# Mutating a nanobody against a Campylobacter guanylyltransferase

The target was the probable molybdenum cofactor guanylyltransferase from Campylobacter.

Target sequence: MKQQQSCVVLAGGKSSRMGIDKALMPFKDKASLSAYVTDKLSSIFKEVYISAKNNKFNNAKLNQSIKFIADESNESSPMIALASILHYFNEPVFIQPVDMPFLKPDSIKDMSKLKDDFEIVIACEAERDHVLCGYFSPSVADKARKLAKDGKHKIKELLKICDVVRVELSGDNEGINLNNPDDLKKALSYE

Starting nanobody, numbered sequentially rather than by an antibody scheme: QVQLVESGGRLVQTGGSLRLSCAASGDTSRIYAMGWFRQAPGKEREFVAAIIWIGDITYYADSVAGRFTISRDNAKNTVALQMNSLKPEDTAIYYCAAWAAGDDDSSKHYWGQGTQVTVSS

Computed backbone of the complex, before any changes:
């Protein structure tokens, strides 16, 4: 079954350990990491969104079909960012961070099979959760807002109170986050 | 503000070589990558190559991989594009680009005025 749903790439947040905005750095054959990731997701999803506090993507060379969602948080809060994103949708939406460029379509397909049976479907590997990589039902937005009002901003807190399932990533390098120069050097050989 | 000035564009024959240079001036302290884009007549500007300062990591478009080499000279804030085995399809205006860190989560991009490369049969 071909996926026809929406996805959101998370491209906001503080500077990486490398002191640069990873979402906008050149990557592989694209002018930006954001372009690399959104181009790959456009082959899977009918509507691809990118999210950050400001629309910083004028020079990122994104496909013109890519849509922007503002992160309405006034602080670094993944909980608030998630809640603000989920308000735009009335069905489960796939979310991933921009610095996870090697996630495979088959892994997304596996997660998609569970999106209607659970409130949250997330990727994991070796017992490590990728808590912002997966399908999120819009129904969890109210729970996320309540947690944020209570000062709980880590997504792990949302996972504790929602109906969650984990899908193991089986491909090499799928779960790599680009956090430092060594990650970038290794990424030269990956697809 | 950052200013980028390209040089080296000219007419060359198919199979020939050419070296482009780009010098950055002004407030260059926050530049973290530089690269090249090109625009052929009637086409959109496309990525060609980039180099990131940290780790000296280089990227190339598939259409130029193996023929073009990007390099830099930190002491002079200059990047060069060595273009070998040139084809008529490489004919374009070549624009230098710079990626600079901004405050907060922003990034600033700068463009040169471009230098014409023409590859004849």
């Amino acid at each position: 079954m071909k996926q026809q749903q929406s996805c959101v790439v998370l491209a906001g947040g503080k500077s990486s350990r490398m002191g640069i905005d990873k979402a906008l750095m050149p990557f592989k054959d694209k002018a930006s990491l954001s372009a690399y990731v959104t181009d790959k997701l456009s082959s899977i999803f009918k509507e691809v969104y990118i999210s950050a506090k400001n629309n910083k993507f004028n020079n990122a060379k994104l496909n013109q079909s890519i849509k922007f969602i503002a992160d309405e948080s006034n602080e670094s809060s993944p909980m608030i960012a998630l809640a603000s994103i989920l308000h735009y949708f009335n069905e489960p939406v796939f979310i991933q961070p921009v610095d996870m460029p090697f996630l495979k379509p088959d892994s997304i397909k596996d997660m998609s099979k569970l999106k209607d049976d659970f409130e949250i479907v997330i990727a994991c590997e070796a017992e490590r959760d990728h808590v912002l990589c997966g399908y999120f039902s819009p129904s969890v937005a109210d729970k996320a807002r309540k947690l944020a009002k209570d000062g709980k901003h880590k997504i792990k807190e949302l996972l504790k109170i929602c109906d969650v399932v984990r899908v193991e990533l089986s491909g090499d390098n799928e779960g790599i986050n680009l956090n430092n120069p060594d990650d970038l050097k290794k990424a030269l050989s990956y697809e | 503000q950052v200013q980028l000035v390209e040089s080296g564009g000219r007419l060359v024959q198919t199979g020939g070589s050419l070296r482009l240079s780009c010098a950055a001036s002004g407030d260059t302290s926050r530049i973290y990558a530089m690269g090249w884009f090109r625009q052929a007549p009637g086409k959109e500007r496309e990525f060609v190559a980039a180099i990131i300062w940290i780790g000296d990591i280089t990227y190339y478009a598939d259409s130029v991989a193996g023929r073009f080499t990007i390099s830099r000279d930190n002491a002079k804030n200059t990047v060069a594009l060595q273009m070998n085995s040139l084809k008529p399809e490489d004919t374009a205006i070549y624009y230098c680009a710079a990626w600079a860190a901004g405050d907060d989560d922003s990034s600033k991009h700068y463009w040169g005025q471009g230098t014409q490369v023409t590859v004849s049969s």

All structures and outcomes here were computational predictions, not laboratory measurements.

## Tyr59→Phe and Ser107→Tyr

The first mutant combined Tyr59→Phe in CDR2 with Ser107→Tyr in CDR3, and it ranked far lower than the starting design. The binder's Tyr59 had rested against target Pro26, Phe27, Lys28 and Leu188, while its Ser107 had touched target Leu24. The mutant could not be placed reliably, so its new contacts were unknown. Either the lost hydroxyl at 59 or the added ring at 107 could have been responsible. The starting sequence remained the working design.

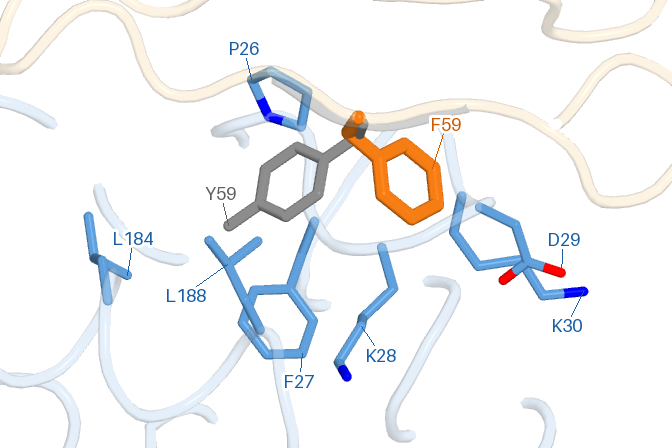
Tyr59→Phe is overlaid on the earlier pose near target Pro26, Phe27, Lys28 and Leu188, with the old side chain gray, the new one orange and target residues blue. Throughout, dashed lines are the polar contacts of just the one model drawn; only those that persist from model to model count as bonds in the text.

## Tyr59→Ile

With Tyr59→Ile alone, the nanobody was predicted to bind far worse. Tyrosine had spanned the target's Pro26 to Lys28 loop and its helical Leu188, whereas isoleucine gave no dependable binding arrangement. A short, branched side chain probably could not cover both surfaces as a long, flat ring did.

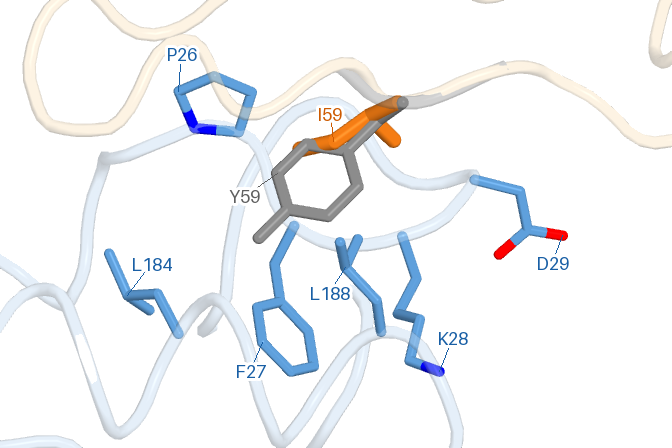
Tyr59→Ile is overlaid on the earlier pose beside target Pro26, Phe27, Lys28 and Leu188.

## Ile52→Trp

Ile52→Trp in CDR2 ranked far below the working design. The isoleucine had sat against target Pro26, and with tryptophan the binder's position became uncertain. Binder residues Ala33, Ala50, Tyr59 and Trp99 already surrounded that proline, so there may have been no room for another large ring.

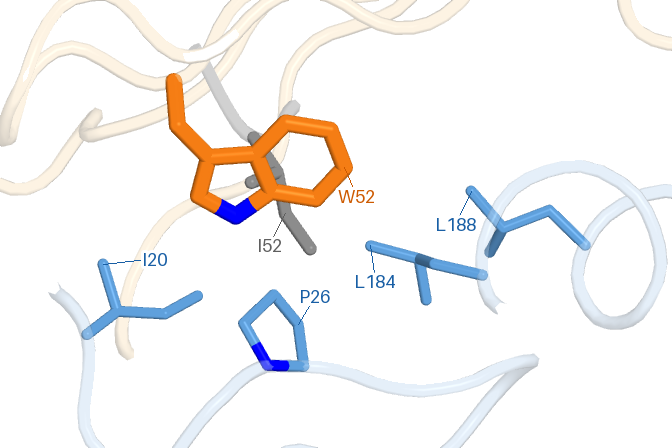
Ile52→Trp is shown with target Ile20, Pro26, Leu184 and Leu188.

## Tyr32→Val

Predicted binding was far worse after Tyr32→Val in CDR1. The tyrosine had lain against target Ile20 and Met25, but no trustworthy complex emerged with valine. Although valine is hydrophobic like both partners, it probably lacked the reach and surface area to replace the ring.

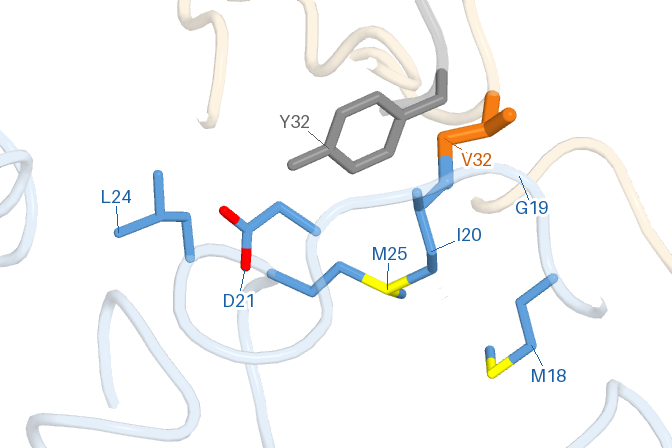
Tyr32→Val appears among target Ile20, Asp21, Leu24 and Met25.

## Ile52→Trp and Tyr59→Glu

Pairing Ile52→Trp with Tyr59→Glu gave a mutant that ranked far lower. Both original residues had touched target Pro26, and neither replacement could be located with confidence. Glutamate put a charge where a ring had met a largely nonpolar surface. Its own cost was unknown, however, because Ile52→Trp alone had already caused a large drop.

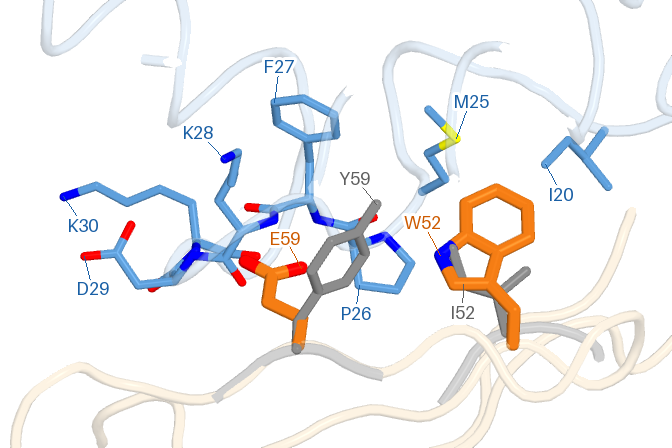
Ile52→Trp and Tyr59→Glu are overlaid on the earlier pose near target Met25, Pro26, Phe27 and Lys28.

## Ile52→Val

The Ile52→Val mutant ranked about level with the working design. Valine touched target Pro26 just as isoleucine had, which suggested that a compact, branched hydrocarbon was sufficient and that the extra carbon added little. With nothing gained, the working design kept Ile52.

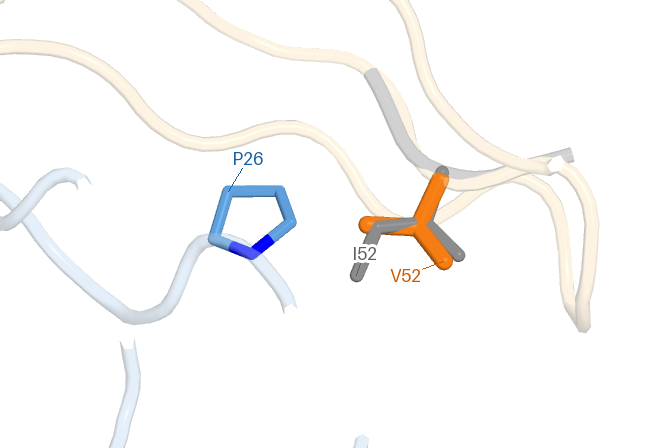
Ile52→Val is shown beside target Pro26.

## Ile52→Gln

Ile52→Gln was predicted to bind far worse. The defined contact with target Pro26 gave way to an uncertain complex. Glutamine's amide needs hydrogen-bond partners when buried, and a proline ring offers none. Taken with the valine and tryptophan mutants, this suggested that position 52 needed to be both compact and nonpolar.

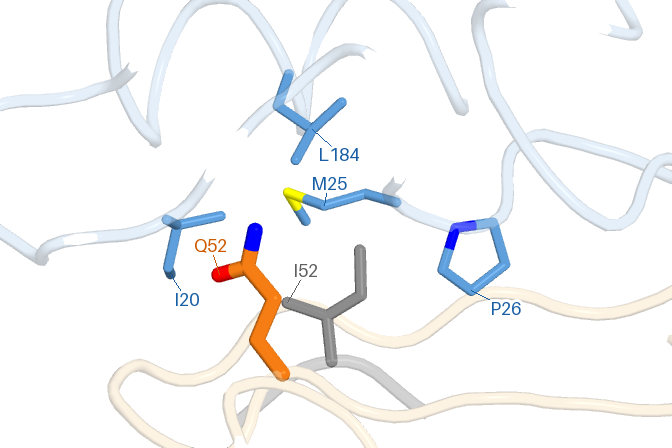
Ile52→Gln is shown with target Ile20, Met25, Pro26 and Leu184.

## Ile54→Gln and Tyr59→Ile

Together, the CDR2 mutations Ile54→Gln and Tyr59→Ile ranked far lower. The binder's Ile54 had met target Met18 and Pro181, and its Tyr59 had covered the target's Pro26 loop and Leu188. The mutant had no reliable placement. Because Tyr59→Ile was damaging by itself, the result said little about glutamine at 54.

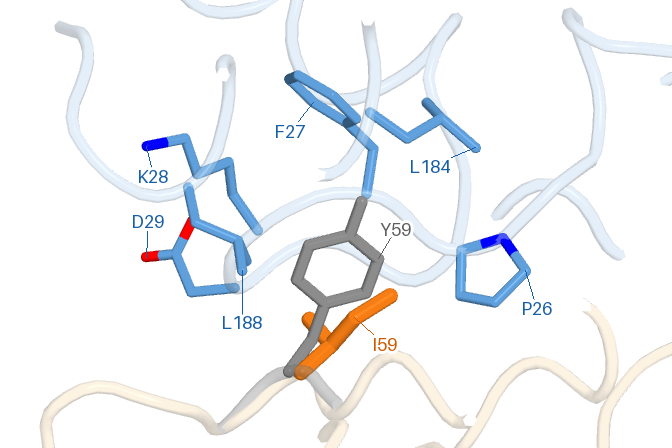
Tyr59→Ile is overlaid on the earlier pose near target Pro26, Phe27, Leu184 and Leu188.

## His109→Tyr

His109→Tyr in CDR3 ranked higher and became the working design. Histidine had leaned on target Asn59 and hydrogen-bonded to its backbone. Tyrosine still touched Asn59, but it also contacted target Leu24 and bonded to that residue's backbone instead. Elsewhere, the binder's Trp99 lost its hydrogen bond to the backbone of target Ala31. The larger ring's reach across two target loop segments may have outweighed that loss.

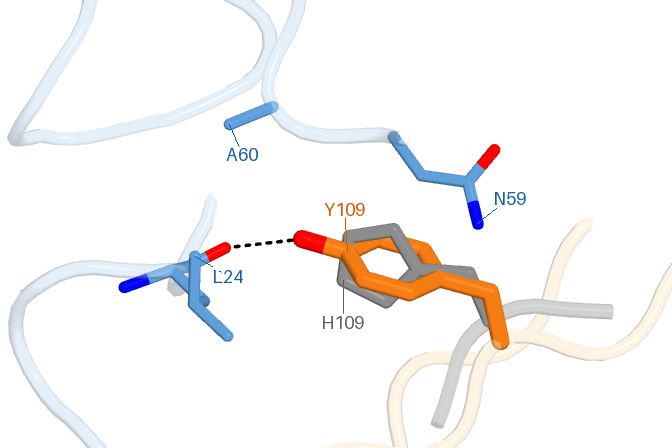
His109→Tyr appears with target Leu24, Asn59 and Ala60.

## Ile54→Val and Gly55→Arg

Adding Ile54→Val and Gly55→Arg to the new working design made predicted binding far worse. The binder's Ile54 had contacted target Met18 and Pro181, and its Gly55 had only grazed target Lys185. No clear arrangement emerged for the mutant. Arginine may have been repelled by that lysine, or the loop may have needed glycine's flexibility, but the shorter side chain at 54 could also have contributed.

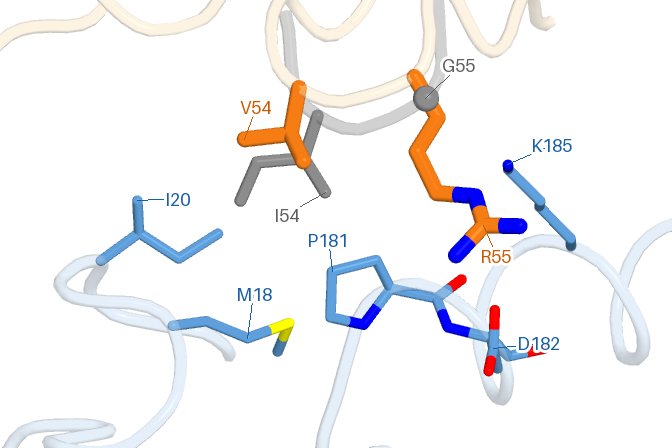
Ile54→Val and Gly55→Arg are overlaid on the earlier pose near target Met18, Pro181 and Lys185.

## Ile54→Glu and Ser107→Ala

The mutant carrying Ile54→Glu and Ser107→Ala ranked far lower. Beforehand, binder Ile54 had lain against target Met18 and Pro181, and binder Ser107 against target Leu24. Afterwards, the complex was too uncertain to read. Burying a carboxylate against methionine and proline was a plausible cost, although it could not be separated from the loss of the serine hydroxyl.

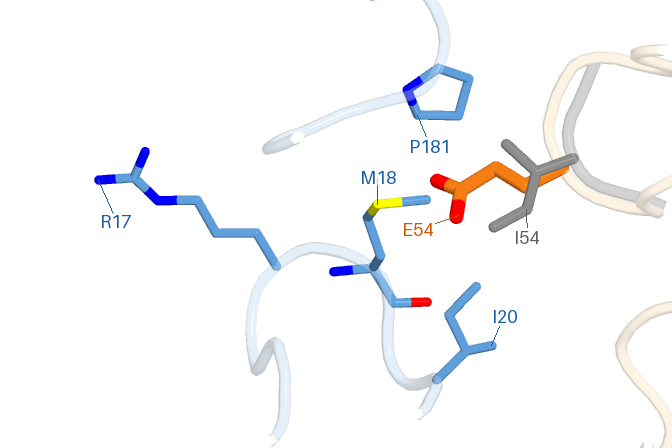
Ile54→Glu is shown with target Arg17, Met18, Ile20 and Pro181.

## Gly102→Leu

With Gly102→Leu in CDR3, the nanobody was predicted to bind better, and the mutation joined Tyr109 in the working design. Glycine had made no consistent contact, and leucine only brushed target Ser15, so direct contact hardly explained the gain. Elsewhere, binder Tyr32 gained a hydrogen bond to the backbone of target Asp21, and binder Phe47 came to rest on target Pro26. Replacing a flexible glycine may have restricted CDR3 and subtly changed how the nanobody sat.

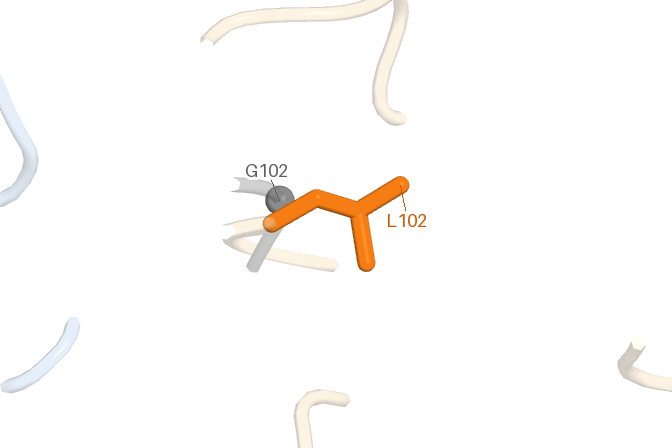
Gly102→Leu is shown with no target residue close enough to be drawn.

## Tyr109→Pro

Tyr109→Pro ranked far below the working design. Tyrosine had touched target Leu24 and Asn59 and bonded to the Leu24 backbone, whereas the proline mutant could not be positioned reliably. Proline lacks the aromatic ring's reach and constrains the main chain, so it may have both removed contacts and distorted CDR3.

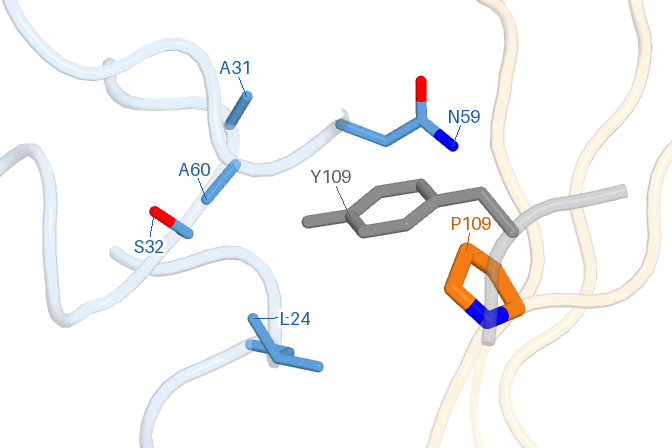
Tyr109→Pro appears with target Leu24, Ala31 and Asn59.

## Ala101→Leu and Tyr109→Phe

The CDR3 pair Ala101→Leu and Tyr109→Phe ranked higher, and both mutations entered the working design. Alanine had only skimmed target Gly19, Ile20 and Asp21, while leucine settled against Gly19, where the absence of a side chain leaves the backbone accessible. Phenylalanine kept the contact with target Asn59 but gave up both the packing and the hydrogen bond at target Leu24.

Other binder residues gained contacts: Tyr32 packed against target Asp21, Ile52 reached target Met25, and Trp111 hydrogen-bonded to target Asn59. Neither mutation could be credited alone, but the hydroxyl at 109 was evidently dispensable in this combination.

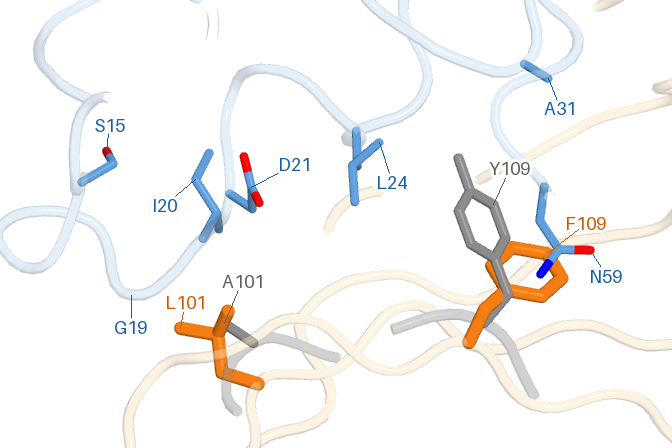
Ala101→Leu and Tyr109→Phe are shown with target Gly19, Ile20, Asp21, Leu24 and Asn59.

## Leu101→Lys and Ser107→Asp

Predicted binding became far worse with Leu101→Lys and Ser107→Asp. Where leucine had rested on target Gly19, lysine made only glancing contact with Gly19 and Ile20. The binder's Ser107 had by now formed a hydrogen bond to target Asp21, but aspartate made no lasting contact, plausibly because the two carboxylates repelled each other. Binder Tyr32, Phe47 and Ile52 also lost their packing against target Asp21, Pro26 and Met25, respectively. The loosening thus spread beyond CDR3, and either mutation could have caused it.

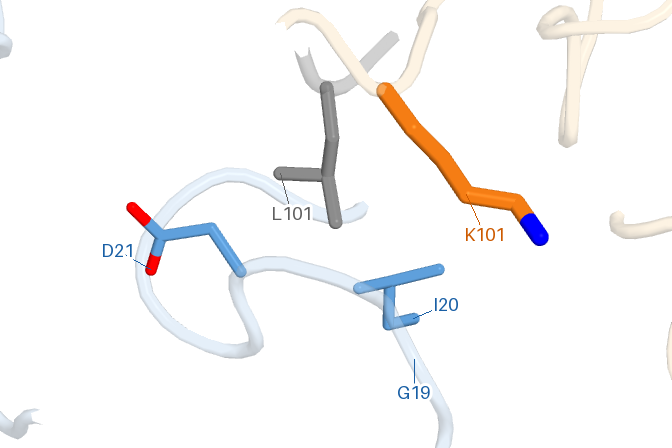
Leu101→Lys is shown beside target Gly19, Ile20 and Asp21.

## Ile54→Glu and Ser107→Gly

Combining Ile54→Glu with Ser107→Gly gave a far lower ranking. The mutations removed the isoleucine that met target Met18 and Pro181 and the serine that bonded to target Asp21, and no dependable complex was predicted. Both mutants with Glu54 had now fared badly, consistent with a charge being unwelcome on that nonpolar patch. Both had also changed Ser107, however, so the cause remained open.

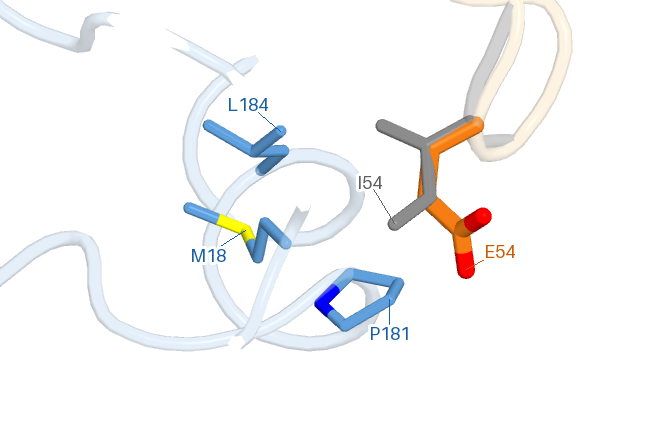
Ile54→Glu is overlaid on the earlier pose near target Met18, Pro181 and Leu184.

## Trp99→Arg

Trp99→Arg in CDR3 was predicted to bind far worse and was not kept. Tryptophan had lain against target Pro26 while hydrogen-bonding to the backbone of target Leu24. With arginine, the binding geometry was unresolved. Arginine can also donate hydrogen bonds, but its flexible, charged side chain probably could not replace a rigid aromatic face against proline.

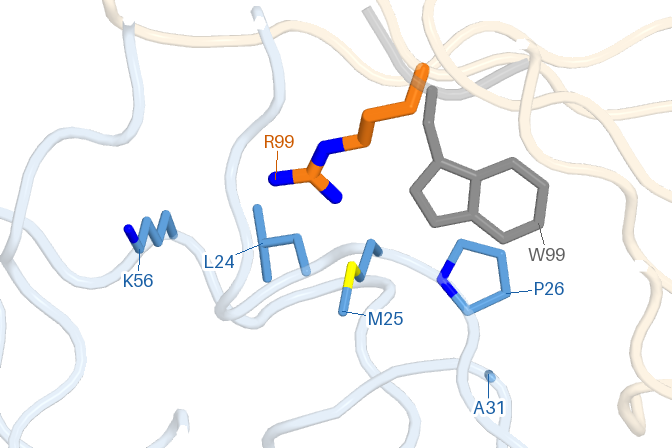
Trp99→Arg appears with target Leu24, Met25, Pro26, Ala31 and Lys56.

## The final design

The best design carried Ala101→Leu, Gly102→Leu and His109→Phe, the last reached by way of tyrosine. It ranked far higher than the starting nanobody, and its interface was predicted with confidence.

Final sequence: QVQLVESGGRLVQTGGSLRLSCAASGDTSRIYAMGWFRQAPGKEREFVAAIIWIGDITYYADSVAGRFTISRDNAKNTVALQMNSLKPEDTAIYYCAAWALLDDDSSKFYWGQGTQVTVSS

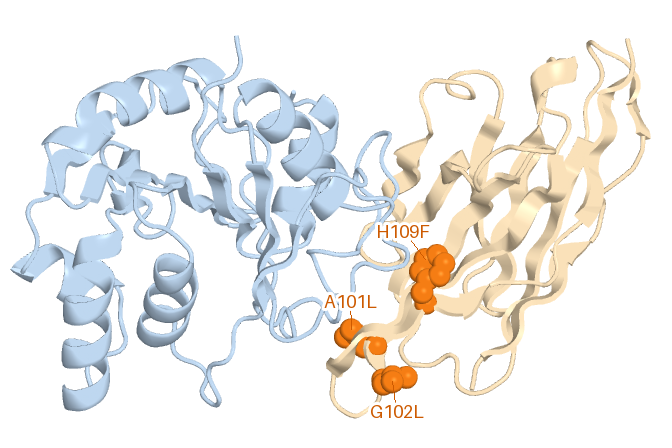
The whole final complex is shown with the target pale blue, the binder pale orange and the side chains that differ from the start as orange spheres.

## What this target wanted from a binder

The predictions favored a largely nonpolar enclosure around target Met25 and Pro26, built from the binder's aromatic Tyr32, Tyr59 and Trp99 and a compact isoleucine or valine at 52. Beside it, binder Ile54 covered target Met18 and Pro181, although position 54 was never mutated alone. Binder Ile57 lay along the target helix at Leu184, Lys185 and Leu188, and framework residues Phe37, Phe47 and Trp111 extended the interface, but none of these was tested.

The predicted gains all came from CDR3 mutations. The favored binder had leucine at 102 and a six-membered aromatic ring at 109 against target Asn59, best as phenylalanine paired with leucine at 101. It retained Ser107 as a small hydrogen-bond partner for target Asp21.

The predictions argued against shrinking binder Tyr32 or Tyr59 to branched aliphatic residues, putting a bulky or polar side chain at 52, replacing Trp99 with arginine, or placing proline at 109. New charges at binder positions 54, 55, 59, 101 and 107 also appeared unfavorable, though that evidence came only from double mutants.